The target is an NAD-binding protein from Enterobacteriaceae.

Target sequence: NHTMHRKDHFIVCGHSILAINTILQLNQRGQNVTVISNLPEDDIKQLEQRLGDNADVIPGDSNDSSVLKKAGIDRCRAILALSDNDADNAFVESPA

Starting minibinder sequence: MKKKIRTFNFELVDNNEEDLKRVLELFGKKFKDPELKEILEMVLEQFIIVRRSSGKGTIRLPVAVSDNGKKETLKIFANKDDFKKFMKKIKKN

Modelled complex:
């Protein structure tokens, strides 16, 4: 019921260390979080168990507009695209 | 009402705290909702933690703000490929 009526919540896309840390910090600040993850079904269940009540998990592709609408993109406070692809490897340039 | 989308390329070199404060202050002046600054600051803090683990020096964080006339919604992209895909969708629509 809460997921279907969520507003002013945070949508986090991904399951990286950056994503997980951000979800936990939002939850500690009393914010509601919905996670979009394209992990296989068994891994989604593990992610749900790890997050517990800290976040709801919606399986799917964060580029899919139907998945985004299910997550409440029209009602959310922010959407944080924190996917694995480049966050740890390519996004940060070499040290000065 | 039509949605308006504004984009910013937030760049932090070598975790310079004065640059972080300056950019966050400028960001806060451009938008109506002061909580967007707090959200961005929180995300940047998590980026700094991850960067310390990797040893890399420059963080680039594309940011978009959607304004539907009543509410500003923040979008932060930690992955430049996701940002490029988002920008392509805006151009198609």

All structures and effects described here come from computation, with nothing measured in the laboratory.

What does the swap T58S do to the starting binder, whose Thr58 grazes target Phe91 and Val92?

Result: It is predicted to be neutral. Ser58 brushes only Val92, suggesting that the lost methyl group matters little. The parent, meaning the best design so far, is unchanged.

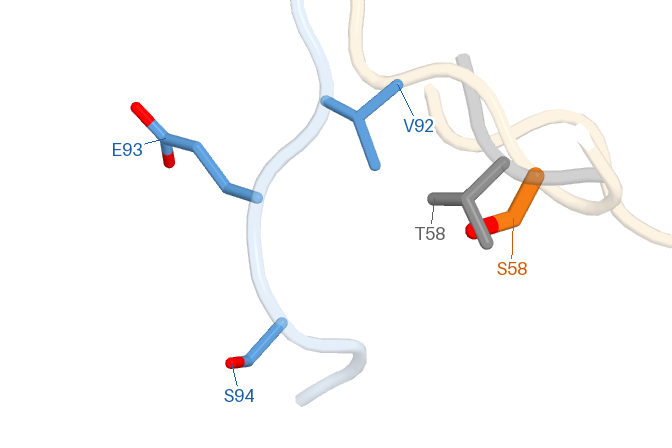
T58S near target Val92, Glu93 and Ser94, with the old side chain gray, the new one orange and target residues blue. Here and below, any dashes link polar atoms that lie close in one sampled model; the text counts only contacts that most of the models share.

Met42, in the binder's second helix, rests against target Thr22, Gln25, Leu26 and Arg29, while binder Pro62 has no lasting contact. What happens with M42Q and P62R?

Result: The pair is predicted to be deleterious. No reliable binding mode emerges. A polar amide may replace methionine's packing poorly, though P62R could also be responsible.

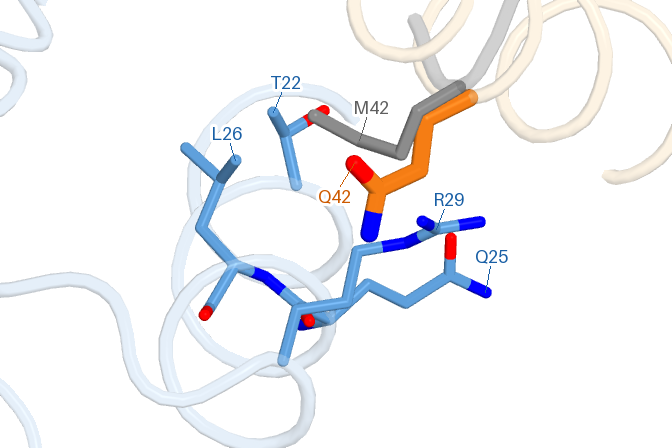
M42Q with target Thr22, Gln25, Leu26 and Arg29.

Binder Lys3 forms a salt bridge from a loop to target Asp74. How does K3L fare?

Result: The prediction is neutral, so the parent stays. The bridge disappears and Leu3 finds no steady partner, so this charge pair seems dispensable.

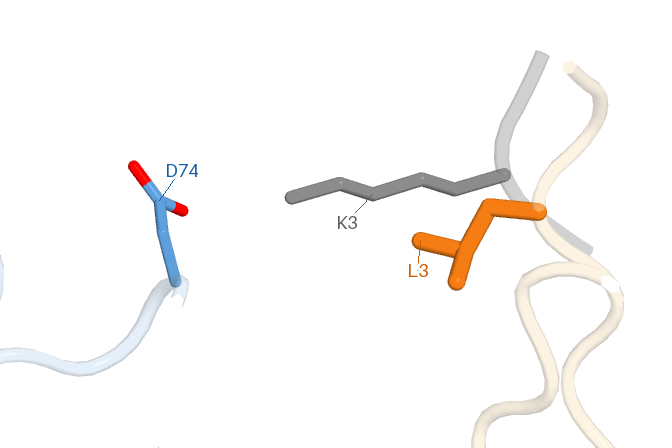
K3L beside target Asp74.

What if L36V, M42D and D81E are combined? Of the three original residues, only Met42 steadily touches the target.

Result: This variant is predicted to be deleterious, and it cannot be placed on the target with confidence. A carboxylate beside target Leu26 is a plausible cause, but the swaps are not separated.

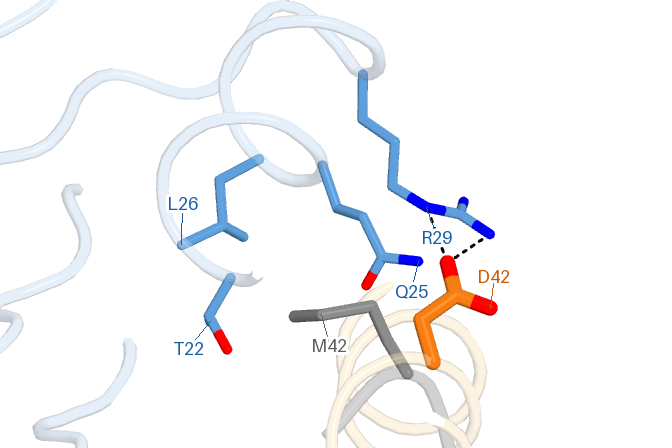
M42D with target Thr22, Gln25, Leu26 and Arg29.

Asp33, in a binder loop, pairs with target Arg77. What follows from D33S?

Result: The swap is predicted to be neutral and is not kept. Ser33 loses the salt bridge, perhaps cheaply because binder Glu35 also pairs with Arg77.

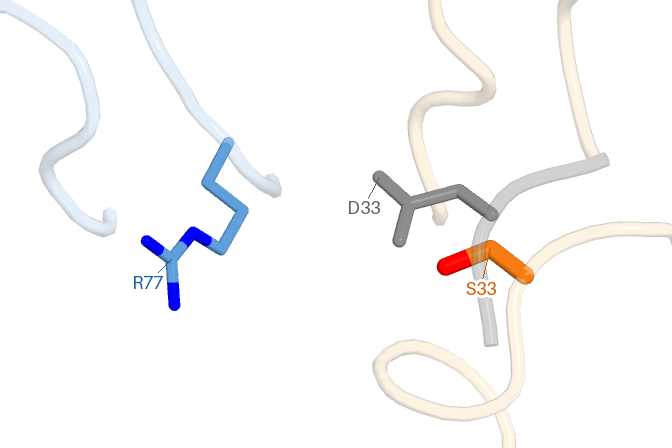
D33S beside target Arg77.

Binder Glu35 pairs with target Arg77, binder Val43 lies against target Leu80, and binder Leu74 shares a backbone hydrogen bond with target Ile79. What do E35S, V43T and L74F do?

Result: Together they are predicted to be deleterious. The modelled complex is too uncertain to read. Losing a charge pair while making a nonpolar contact more polar may be the cost.

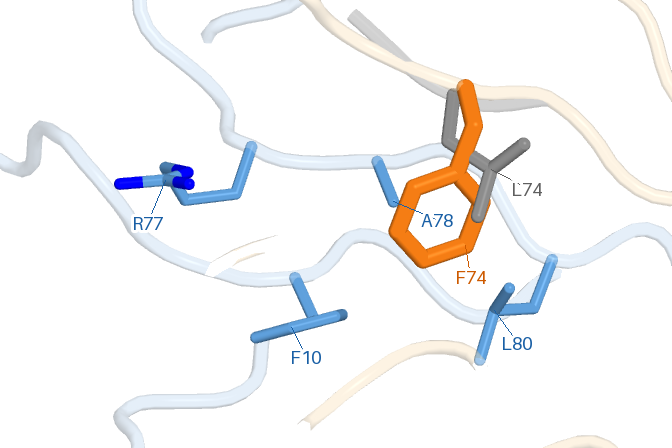
L74F among target Phe10, Arg77, Ala78 and Leu80.

How about L74Y, N79R and D81H? Binder Leu74 bonds to target Ile79 from the third strand, binder Asn79 touches target Ser83, Asn85 and Asp86, and binder Asp81 has no regular partner.

Result: The combination is predicted to be neutral, leaving the parent in place. Tyr74 makes backbone bonds to target Arg77 and Ile79 and leans on target Ala78. Arg79 meets target Ser83 and Asp88, while His81 stays free. Position 74 apparently has room for a ring.

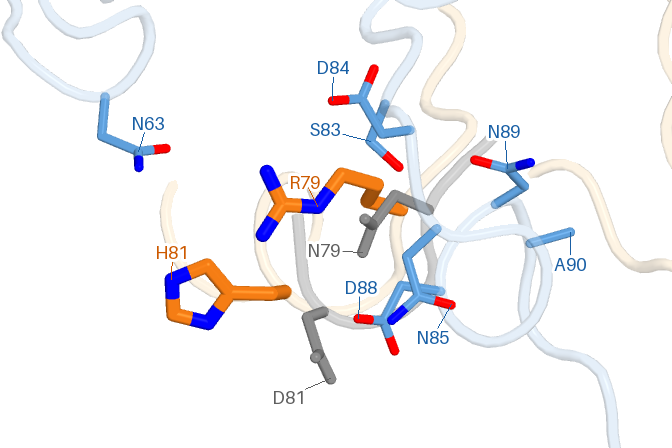
N79R and D81H near target Ser83, Asp84, Asn85 and Asp88.

Binder Ile76 bonds through its backbone to target Ile79 and Ala81 and nestles against target Leu80. What is the effect of I76L?

Result: A neutral effect is predicted, and Ile76 stays. Leucine keeps the same contacts, as expected of a similarly sized hydrophobic side chain.

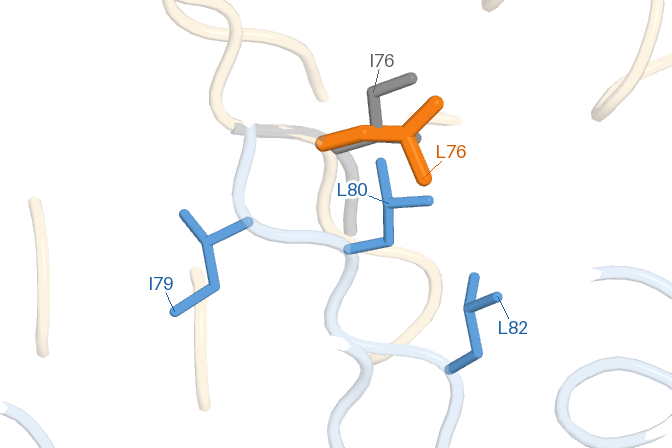
I76L with target Ile79, Leu80 and Leu82.

Binder Phe8 and Leu26 lack steady target contacts, while Asp82, in the third helix, hydrogen-bonds to target Ser83. What comes of F8A, L26E and D82Q?

Result: The set is predicted to be beneficial, and this variant becomes the parent. Gln82 bonds to both target Ser62 and Ser83, although binder Asn79 loses its bond to Ser83. Glutamine's longer reach may help, but the other swaps could contribute.

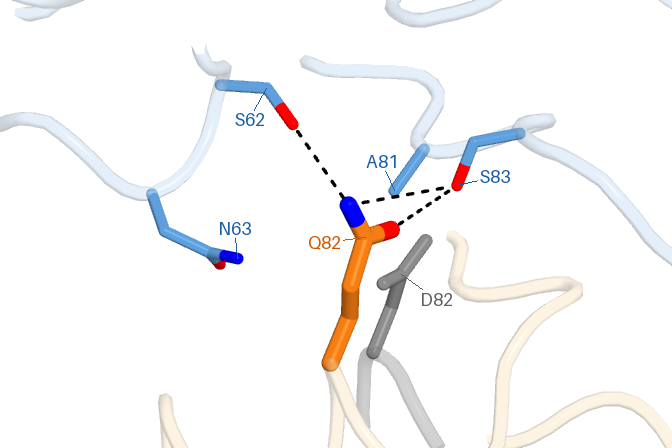
D82Q with target Ser62, Asn63, Ala81 and Ser83.

What does M42K alone do, replacing the methionine that lies along the target helix from Thr22 to Arg29?

Result: It is predicted to be strongly deleterious, with no dependable complex. All three variants with a polar or charged residue here fare worse, suggesting that this patch needs a nonpolar side chain.

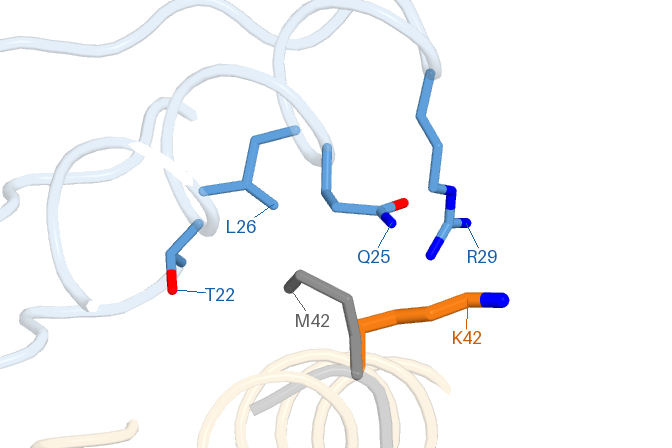
M42K with target Thr22, Gln25, Leu26 and Arg29.

Phe86, in the binder's third helix, makes no consistent target contact. How does F86M fare?

Result: The swap is predicted to be beneficial and is carried forward. Met86 reaches target Ile73, probably because a flexible chain fits where a rigid ring cannot. Elsewhere, binder Leu36 gains contact with target Phe10, and binder Lys89 loses its bond to target Asn63.

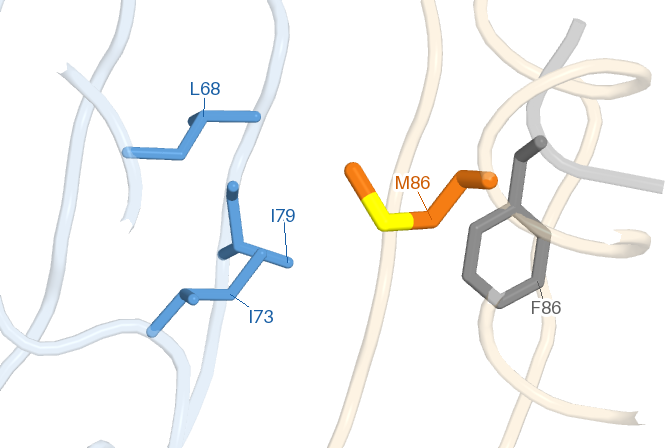
F86M near target Leu68, Ile73 and Ile79.

Binder Gln46 sits against target Asn21, binder Arg60 has no steady partner in this parent, and binder Thr73 skims target Cys76, Arg77 and Ala78. What happens with Q46R, R60K and T73D?

Result: A strongly deleterious effect is predicted. Arg46 lies against target Gln25 instead, Lys60 remains free, and Asp73 skims Cys76 and Arg77. These modest contact changes do not explain so large a loss, though the new charges may be poorly accommodated.

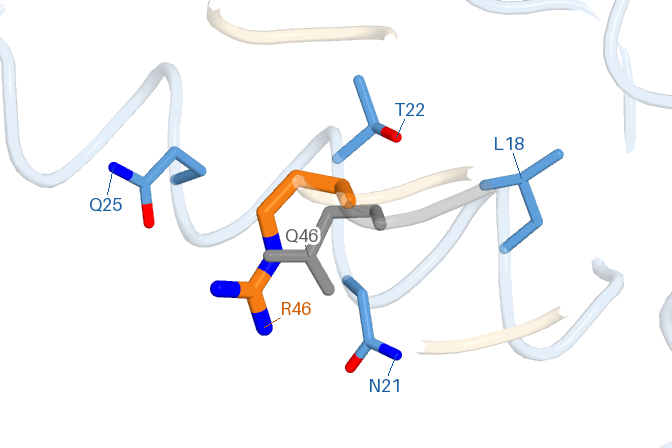
Q46R with target Leu18, Asn21, Thr22 and Gln25.

Binder Leu74 now makes backbone bonds to target Arg77 and Ile79 and covers target Ala78. What does L74S do?

Result: It is predicted to be strongly deleterious, leaving the binder's placement uncertain. Serine has the same backbone groups, so the strand pairing probably depends on side-chain bulk, which leucine and tyrosine supply. On that reading, the earlier Phe74 variant may suffer from its other swaps.

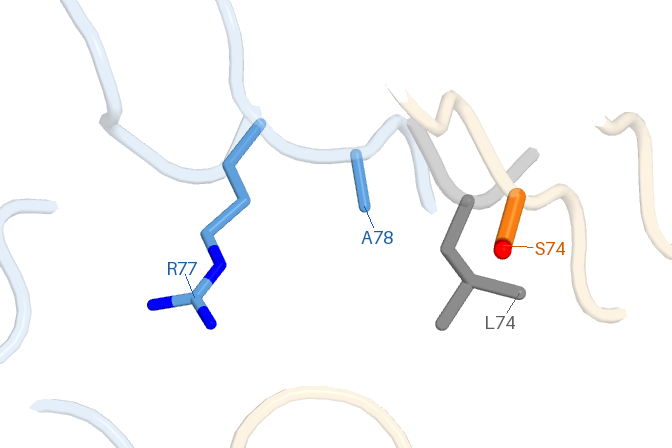
L74S beside target Arg77 and Ala78.

The binder's own Ala78, just past the third strand, shares a backbone bond with target Ala81 and touches target Leu82. What about A78T?

Result: Predicted to be beneficial, this swap joins the parent. Thr78 keeps both contacts, its hydroxyl bonds to the backbone of target Ala81 and Ser83, and its backbone bonds to target Asn85. These additions likely secure the end of the strand.

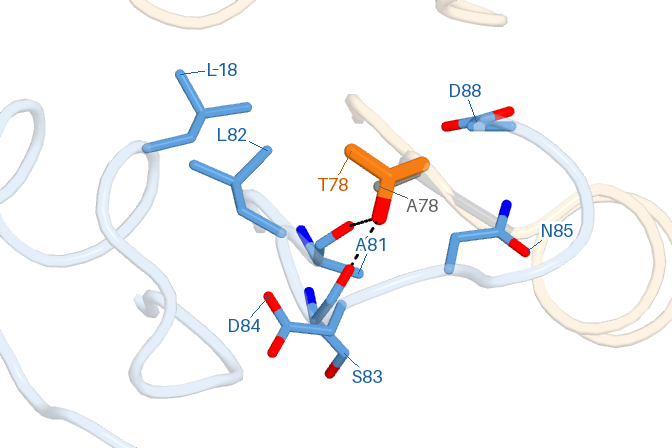
A78T with target Ala81, Leu82, Ser83 and Asn85.

Binder Phe47 presses on target Leu18, while binder Ile59 has no persistent contact. How do F47V and I59M fare?

Result: The pair is predicted to be beneficial, and both are kept. Val47 still meets Leu18, which Met59 touches lightly. Binder Gln46 and Val50 lose their packing with target Asn21 and Ile17, respectively. The contacts offer no clear reason for the gain.

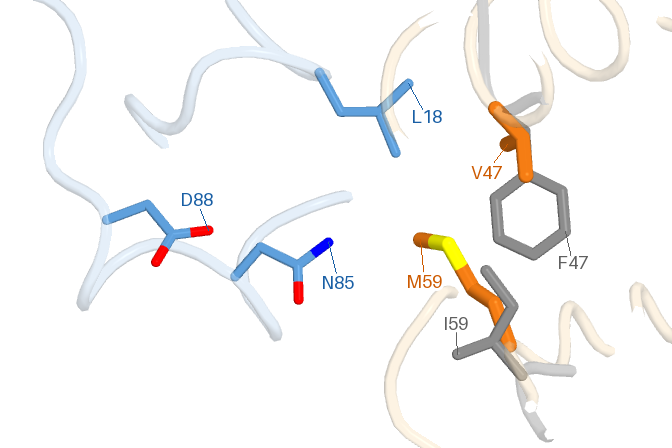
F47V and I59M near target Leu18, Asn85 and Asp88.

Binder Thr7 and Phe10 have no steady target partners, and Gln46 now only brushes target Leu18, Asn21, Thr22 and Gln25. What follows from T7S, F10L and Q46N?

Result: The variant is predicted to be strongly deleterious. Asn46 hydrogen-bonds to Thr22 and Gln25, but the binder shifts and its Met42 loses contact with Thr22. The shorter amide may pull the helix out of position, or F10L may disturb the binder's fold.

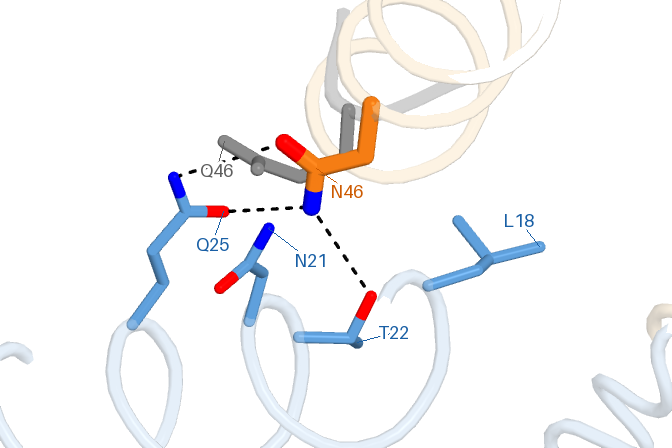
Q46N with target Leu18, Asn21, Thr22 and Gln25.

Asn9, in the binder's first strand, does not engage the target. What is the effect of N9T?

Result: The prediction is neutral, and the parent stands. Thr9 also lies away from the interface, which probably explains why.

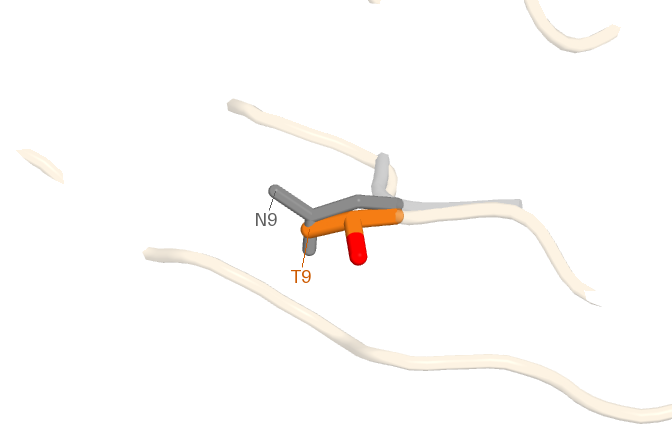
N9T, with no target residue close enough to draw.

Binder Gln82 hydrogen-bonds to target Ser62 in this parent. What does Q82K do?

Result: It is predicted to be neutral and is not adopted. Lys82 bonds to target Ser83 instead, plausibly an even trade. Added packing elsewhere, including binder Met59 against target Asn85, brings no evident advantage.

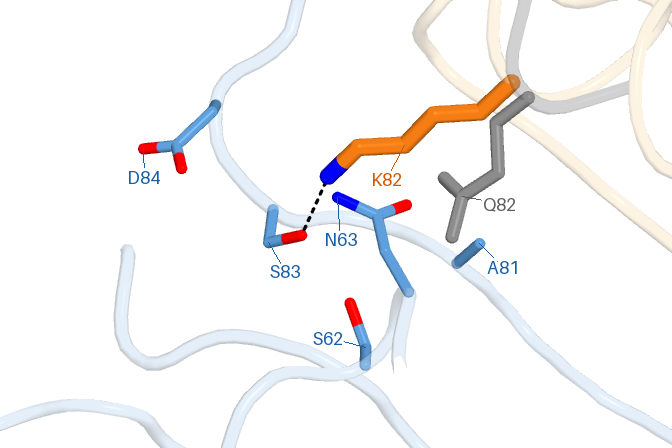
Q82K with target Ser62, Asn63, Ser83 and Asp84.

The best design carries F8A, L26E, F47V, I59M, A78T, D82Q and F86M. Together they are predicted to be strongly beneficial relative to the start, and the interface is modelled with confidence.

Final sequence: MKKKIRTANFELVDNNEEDLKRVLEEFGKKFKDPELKEILEMVLEQVIIVRRSSGKGTMRLPVAVSDNGKKETLKIFTNKDQFKKMMKKIKKN

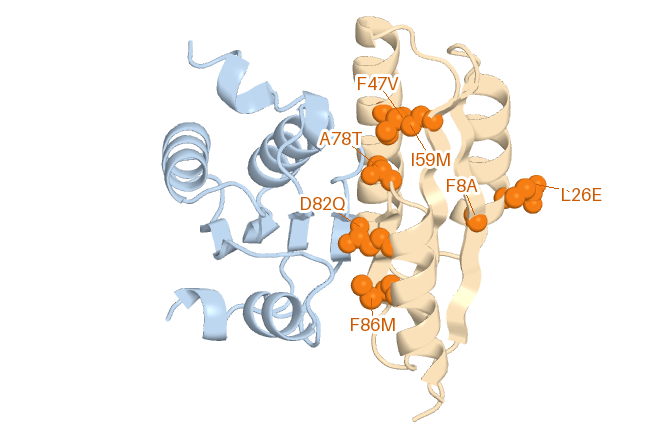
The final complex, with the target pale blue, the binder pale orange and side chains that differ from the start as orange spheres.

For this target, the predictions favor a binder strand, residues 74 to 78, paired with the target backbone from Arg77 to Ala81. It is best served by a bulky side chain at 74, isoleucine or leucine at 76, and threonine at 78. They also favor a nonpolar helix face, with Leu36 and Ile39 on target Phe10, Met42 against target Thr22 and Leu26, and Val47 and Val50 on target Leu18. In the binder's third helix, methionine at 86 suits target Ile73, and a long polar side chain at 82 reaches target Ser62 or Ser83.

The salt bridges from binder positions 3 and 33 each appear optional. The predictions argue against polar or charged residues at 42 and serine at 74. Replacing binder Gln46 also looks risky, although that evidence comes only from combined swaps.